# Designing a nanobody against CmtR

The target is CmtR, an HTH-type transcriptional regulator from Actinomycetes.

Target sequence: MLTCETRESALARLGRALADPSRCRILVALLDGVCYPGQLASHLGLTRSNVSNHLSCLRACGLVIATYEGRQVRYALADSHLTRALGELVQVVLAVDTDQPCPAEQAPLAGAVEMTGNRTGNR

Starting nanobody, numbered sequentially along the chain: DVQLVESGGGLVQPGGSLRLSCAASGFTIKNYTMSWFRQAPGKEREFIGAITAFLGTTYYADSEKGRFTISRDNSKNTLYLQMNSLRPEDTAVYYCAAKGYFGSIYDEDYEYWGQGTLVTVSS

The predicted pose of the binder on its target:
């Protein structure tokens, strides 16, 4: 019996796809209804090959589908739930100071962690 | 009680300019893909161009290369079409249309349509 991918694993794979700024811009353009690689490249200021590479990655991850229209390829988001979720995500406003690094990325040196507090003892 | 009302049509001489307006009520145009269409007598409805919901990117039909400009004023909830270098073949009823962020801007499944404004280009 084949093992099915867990929902947590599928969500993590989506997160890795979204971690690239160019792929995010492509995904938002697809959400806007911009469907063709040439138009994506022109409007986003990306090369045609860069767009094609990202679209290939997104297709391999199951996030987009390609429909062949003669000499053109039309791309769309693969699922209506994904489309709806991305539409909500782009509206989220995070209350963060973008000039500060992520707290998890500023883990102190080993000695400093022991001196400034710990993650093992909850207050 | 969504409504789109086009205005600004009229008689203009060849080579002239005209600015069409589309006032929207019952929804916020910033959140919609807004498009202009036209229909000449005895012809099928023709896509002119769109301004997209999320990126605010403008798209134009190939036939309108550089003569027409789509813009919007979100504070007035109004879409505009600036038409320059008008020709007799631009004579048509001009419609604005709106759709949410689902689907391709190239599909004709727009949710809301205005009643149209007539533009006549004649000597």
């Amino acid at each position: 019996m084949l093992t099915c991918e867990t929902r947590e694993s599928a969500l993590a794979r989506l997160g890795r796809a979204l971690a690239d700024p160019s792929r995010c811009r492509i995904l938002v353009a697809l959400l806007d209804g911009v469907c063709y690689p040439g138009q994506l490249a022109s409007h986003l200021g990306l090369t045609r090959s860069n767009v094609s590479n990202h679209l290939s990655c997104l297709r391999a991850c199951g996030l987009v589908i390609a429909t062949y229209e003669g000499r053109q390829v039309r791309y769309a988001l693969a699922d209506s739930h994904l489309t709806r979720a991305l539409g909500e995500l782009v509206q989220v406003v995070l209350a963060v100071d973008t000039d500060q690094p992520c707290p998890a990325e500023q883990a102190p040196l080993a000695g400093a962690v022991e001196m400034t507090g710990n993650r093992t003892g909850n207050r | 009680d969504v409504q789109l009302v086009e205005s600004g049509g009229g008689l203009v001489q060849p080579g002239g300019s005209l600015r069409l307006s589309c006032a929207a009520s019952g929804f916020t145009i910033k959140n919609y893909t807004m498009s202009w269409f036209r229909q000449a007598p005895g012809k099928e409805r023709e896509f002119i161009g769109a301004i997209t919901a999320f990126l605010g990117t403008t798209y134009y039909a190939d036939s309108e290369k550089g003569r027409f400009t789509i813009s919007r004023d979100n504070s007035k909830n109004t879409l505009y079409l600036q038409m320059n270098s008008l020709r007799p073949e631009d004579t048509a009823v001009y419609y604005c249309a709106a759709k949410g962020y689902f689907g391709s801007i190239y599909d004709e499944d727009y949710e809301y349509w205005g009643q149209g404004t007539l533009v006549t280009v004649s000597s």

Every structure and every judgment about binding here comes from prediction, not measurement.

## The CDR loops and the target's helices

Round 1 introduces G56N+T57L+Y106R, which scores above the starting design and becomes the reference, the design on which further replacements are made. The starting nanobody has no reliable placement on CmtR, but this one does. Its Leu57 rests against target His43, Asn56 grazes target Asp32, and Arg106 finds no lasting partner. Leucine plausibly offers the histidine ring a better nonpolar surface, although the three effects cannot be separated.

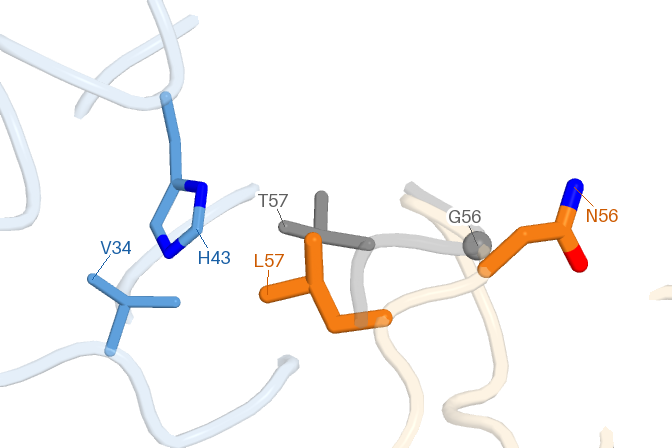
T57L and G56N near target Val34 and His43, with old side chains gray, new ones orange and target residues blue. In every panel, a dashed line is a polar contact in that particular model; the description keeps to bonds found in a majority of the models.

In round 2, Y101R is predicted to be severely damaging. Tyr101 in CDR3 lies against target Gly87 and hydrogen-bonds to target Glu88. Arginine could in principle pair with that glutamate, yet the model no longer settles on a complex. A long, charged side chain may be hard to accommodate here.

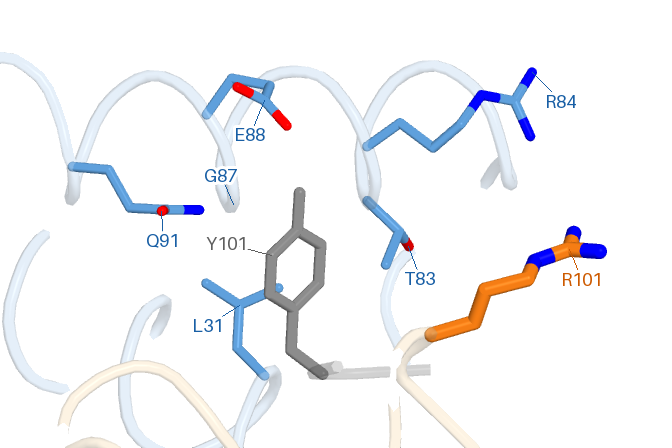
Y101R laid onto the earlier pose, near target Arg84, Gly87 and Glu88.

Round 3, N31H+N56D+L57T, scores far below the reference. The replacements alter the binder residues that meet target Gln91, Asp32 and His43, respectively, and the placement becomes uncertain. Binder Asp56 may repel target Asp32, and threonine offers less nonpolar surface than leucine, but no single cause is isolated.

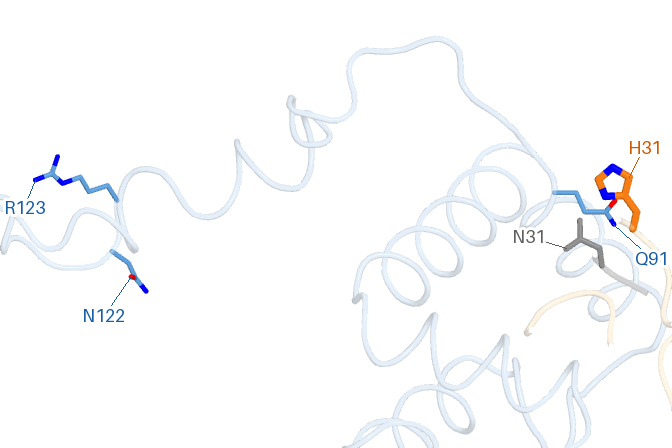
N31H beside target Gln91, Asn122 and Arg123.

With K30Y+L55I in round 4, the nanobody is much less likely to bind, by the model. Its Lys30 has no persistent contact to lose, whereas Leu55 sits against target Ala29 and Asp32. The variant has no dependable pose, perhaps because isoleucine branches too near the backbone, though the new tyrosine could also be responsible.

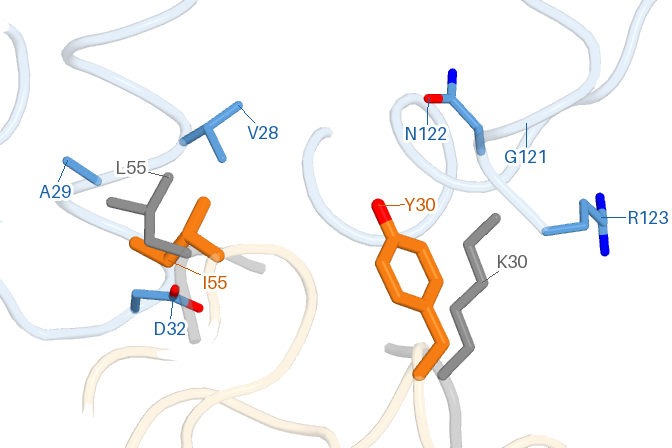
L55I and K30Y laid onto the earlier pose, with target Val28, Ala29, Asp32 and Arg123.

## CDR2 around target Asp32

The predicted effect of F54M in round 5 is strongly negative. Binder Phe54 covers target Val28, Leu31, Asp32 and Val90, and its backbone hydrogen-bonds to that aspartate. Methionine is also hydrophobic, but yields no convincing complex, suggesting that this mostly nonpolar patch is sensitive to shape or flexibility.

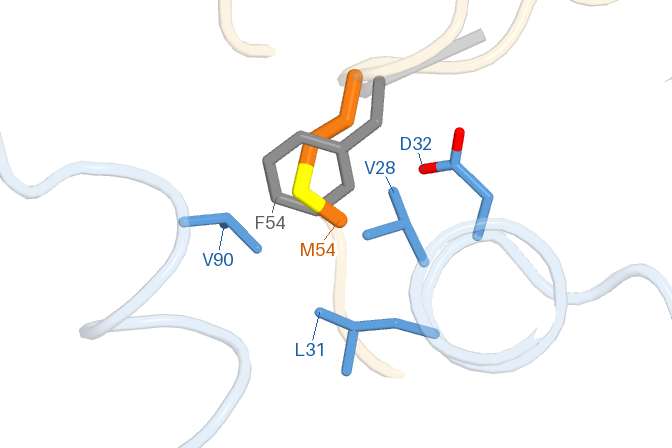
F54M among target Val28, Leu31, Asp32 and Val90.

Round 6 combines L55F+L57V and scores far below the reference. One replacement enlarges the side chain beside target Ala29 and Asp32, while the other shortens the one reaching target His43. Crowding, lost reach or both could explain why the nanobody no longer docks reliably.

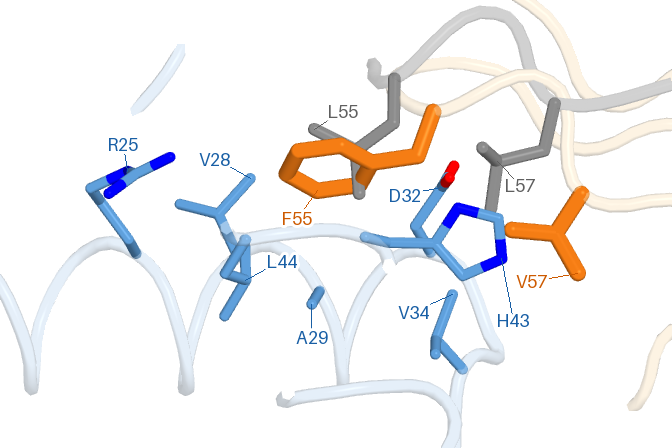
L55F and L57V with target Val28, Ala29, Asp32 and His43.

F54L, in round 7, is predicted to be damaging, though less so than methionine. The contacts of the binder's ring with the target patch around Leu31 again give way to an uncertain placement. Hydrophobicity alone seems insufficient, and the round 1 design remains the reference.

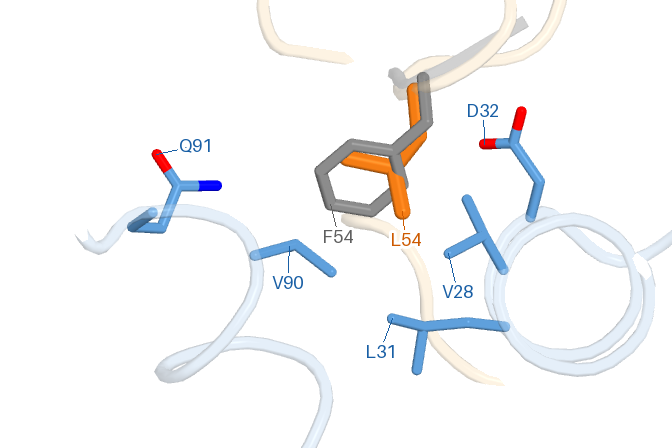
F54L near target Val28, Leu31, Asp32 and Val90.

Round 8 brings F54I+Y59V, which is predicted to be advantageous, and both replacements are carried forward. Binder Ile54 still meets target Val28, Leu31 and Asp32 and keeps the backbone hydrogen bond. Where binder Tyr59 only brushes target Val34, Val59 fits against target Gln39 and His43.

New hydrogen bonds join the backbone of binder Tyr60 to target Gln39, binder Asp62 to target Gln72, and the backbones of binder Ile105 and target Gly33. Meanwhile, binder Asn31 and Leu55 stop packing against target Gln91 and Asp32, respectively. The smaller residue at position 59 may let the nanobody seat differently, but neither replacement is tested alone.

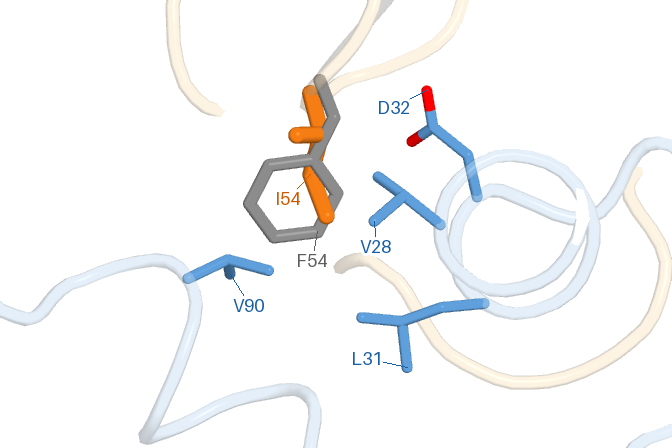
F54I with target Val28, Leu31, Asp32 and Val90.

In round 9, T52Y scores far below the new reference. Binder Thr52 both touches target Asp32 and hydrogen-bonds to it, whereas the tyrosine variant cannot be placed with confidence. Tyrosine keeps a hydroxyl but carries it beyond a bulky ring, probably too far out for this close contact.

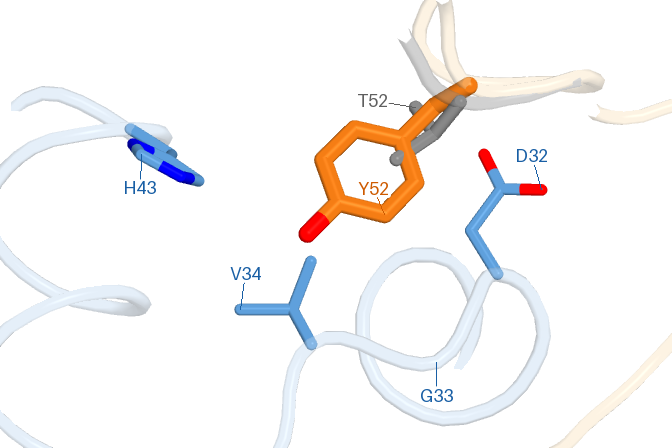
T52Y near target Asp32, Gly33, Val34 and His43.

## CDR3 and its neighbours at the target's loop and strand

Round 10 tests D107Q, and the predicted effect is negative. Binder Asp107 forms a salt bridge with target Arg74, while neutral Gln107 holds no stable contact. The charge is probably what matters, although glutamine is also longer.

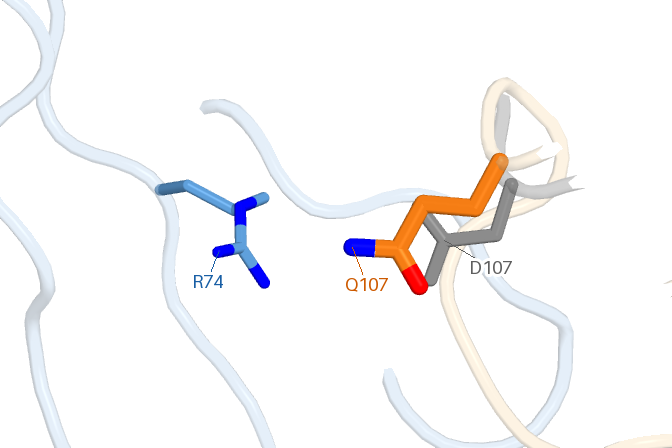
D107Q and target Arg74.

G103R+R106F, in round 11, is predicted to be tolerated, scoring about level with the reference, and is not retained. Binder position 103 only skims target Gly33 either way. Binder Arg106, which by now leans on target Tyr36, becomes a ring that also reaches target Cys35 and Gln39, and the backbones of binder Phe102 and target Leu31 gain a hydrogen bond. The contacts do not explain why these additions bring no net benefit.

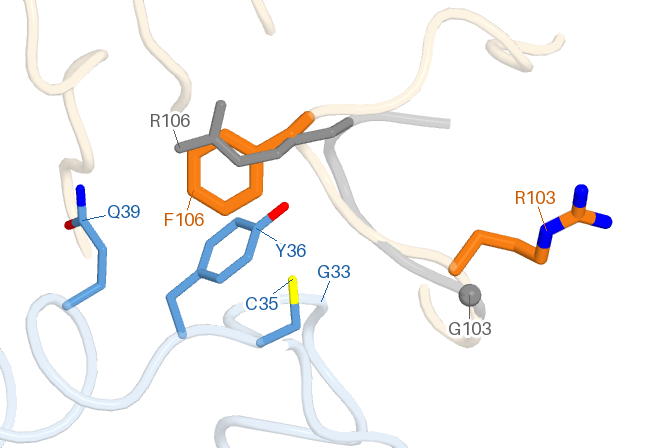
R106F and G103R with target Gly33, Cys35, Tyr36 and Gln39.

Round 12, T33N+D107V, leaves the nanobody less likely to bind, by the model. Its Asn33 hydrogen-bonds to the backbone of target Asp32, a residue that threonine scarcely reaches, but Val107 forfeits the salt bridge. Binder Arg106 leaves target Tyr36 and approaches the like charge of target Arg74, and binder Ile105 loses its bond to target Gly33. These costs seem to outweigh the gains, which include binder Phe102 meeting target Arg84.

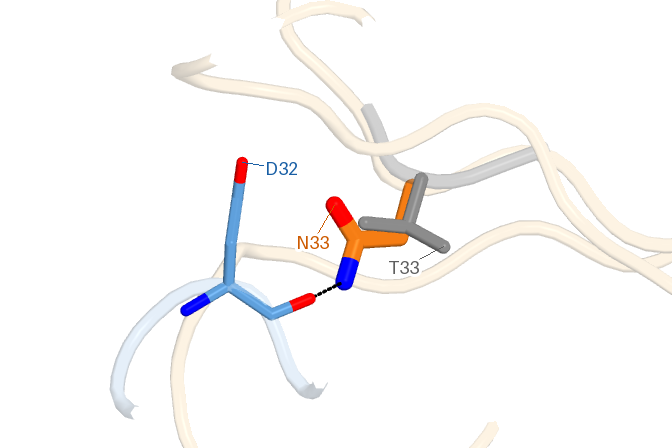
T33N beside target Asp32.

In round 13, R106Y scores above the reference and is kept, restoring the starting residue. Arginine touches only target Tyr36, whereas binder Tyr106 spreads over target Cys35, Tyr36 and Gln39 and hydrogen-bonds to the glutamine. A ring with a polar tip appears to suit this site, even though the bond from binder Asp62 to target Gln72 disappears. The gain in round 1 may therefore owe little to Y106R.

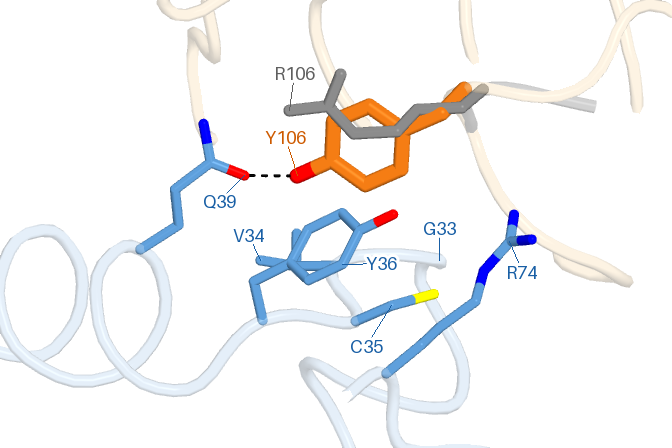
R106Y near target Val34, Cys35, Tyr36 and Gln39.

A53H+V59S+G103H has a strongly negative predicted effect in round 14, and no trustworthy complex emerges. In the reference, the backbone of binder Ala53 bonds to target Asp32, binder Val59 contacts target His43, and binder Gly103 lies just within reach of target Gly33. The histidines may crowd the interface, and serine gives up nonpolar surface, but their individual roles are unknown.

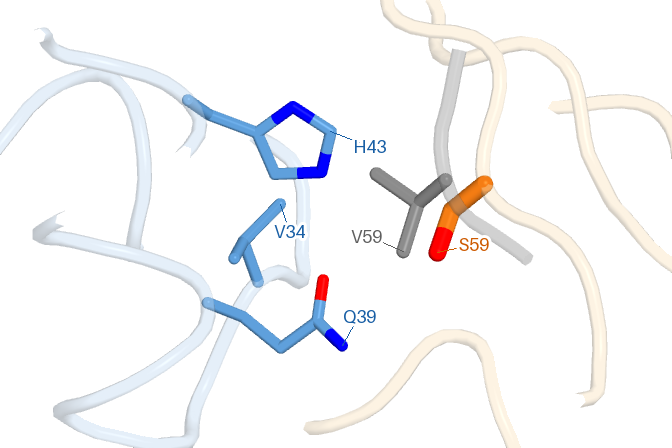
V59S with target Val34, Gln39 and His43.

## The helical surface around target Leu31

Round 15 makes the replacement Y101T. The variant is more likely to bind, by the model, and becomes the reference. Binder Tyr101 at this stage covers target Leu31 and Gly87. Thr101 makes no sustained contact, but its neighbour Phe102 takes over both partners. Binder Asp62 also regains target Gln72, while binder Ile54 loses a contact with target Val90. A small, neutral residue may make room for the neighbouring ring in a way that arginine, tried in an earlier background, does not.

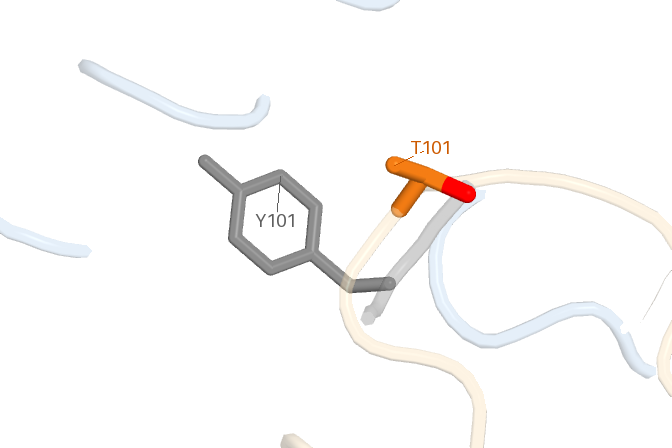
Y101T with the old binder laid onto the new pose and no target residue close enough to be drawn.

I54H, in round 16, is predicted to be highly damaging. Binder His54 keeps the backbone bond to target Asp32, adds a side-chain bond to it and reaches target Val90, but abandons target Leu31. The backbone of binder Thr58 gains a bond to target His43, while binder Ala53 and Tyr106 lose theirs to target Asp32 and the Cys35 backbone, respectively. New polar contacts apparently cannot repay the lost hydrophobic packing and the disturbed network.

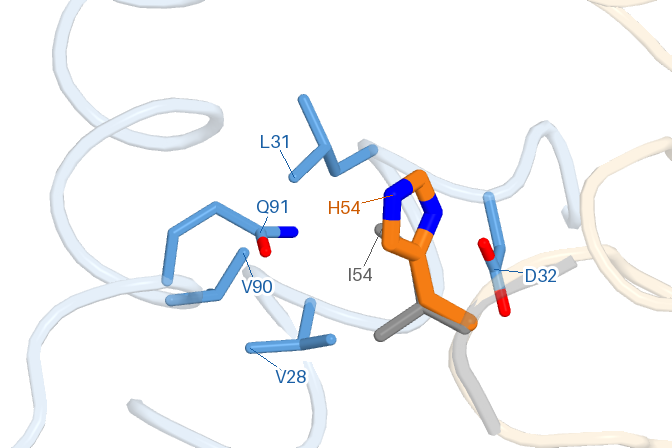
I54H among target Val28, Leu31, Asp32 and Val90.

Round 17 tries L55F alone, and it scores below the reference. Like leucine, binder Phe55 contacts target Val28 and Ala29 and bonds through its backbone to target Asp32. It also reaches target Arg25 and Leu44, and binder Ile54 picks up target Val28. The contacts do not account for the decline, although the larger ring may fit with some strain.

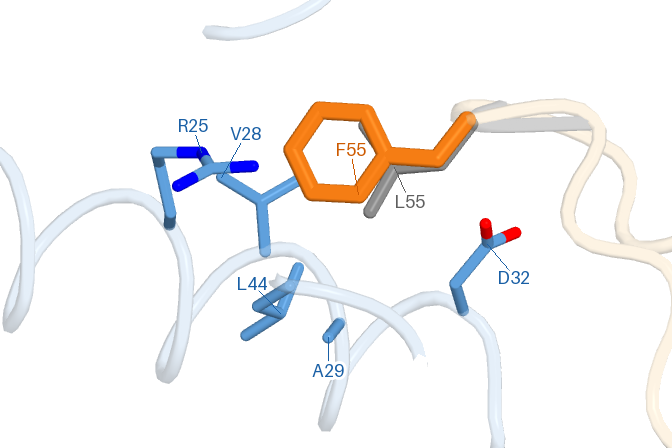
L55F with target Arg25, Val28, Ala29, Asp32 and Leu44.

## The interface as a whole

The best design is the one from round 15, which scores far above the start and has a confidently predicted interface. It carries F54I+G56N+T57L+Y59V+Y101T.

Final sequence: DVQLVESGGGLVQPGGSLRLSCAASGFTIKNYTMSWFRQAPGKEREFIGAITAILNLTVYADSEKGRFTISRDNSKNTLYLQMNSLRPEDTAVYYCAAKGTFGSIYDEDYEYWGQGTLVTVSS

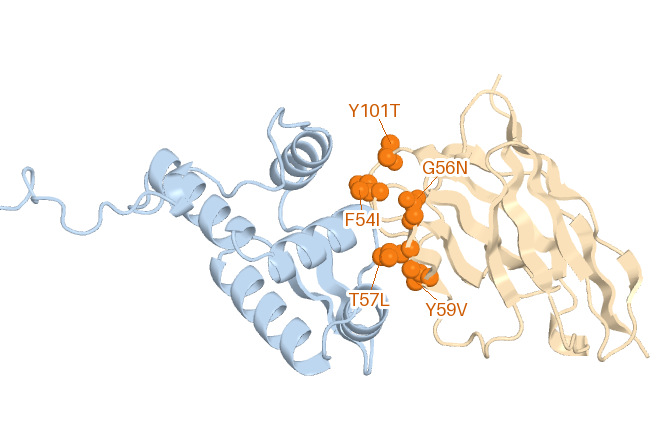
The whole final complex, with the target pale blue, the binder pale orange and side chains that differ from the start as orange spheres.

The predictions favor a CDR2 that surrounds target Asp32 with hydrogen bonds from Thr52 and the backbones of Ala53, Ile54 and Leu55. Aliphatic side chains flank this anchor: binder Ile54 on target Leu31, binder Leu55 on target Val28 and Ala29, and binder Leu57 and Val59 on target His43. In the adjoining framework, the Tyr60 backbone bonds to target Gln39, and Asp62 to target Gln39 and Gln72.

In CDR3, they favor a small residue at 101 beside an aromatic Phe102, which covers target Leu31, Thr83 and Gly87. The backbone of binder Ile105 pairs with target Gly33, and binder Tyr106 supplies both a ring and hydrogen bonding along target Val34, Cys35, Tyr36 and Gln39. Target Arg74 is best met by an acidic residue at binder position 107, supported by Ser104.

The predictions argue against bulk at binder positions 52 and 55, arginine at 101, and loss of the charge at 107. At binder position 54, they disfavor histidine and, at least alongside Tyr59, methionine and leucine. Added contacts alone are a poor guide on this surface, where side-chain fit and an intact network around target Asp32 appear to count for more.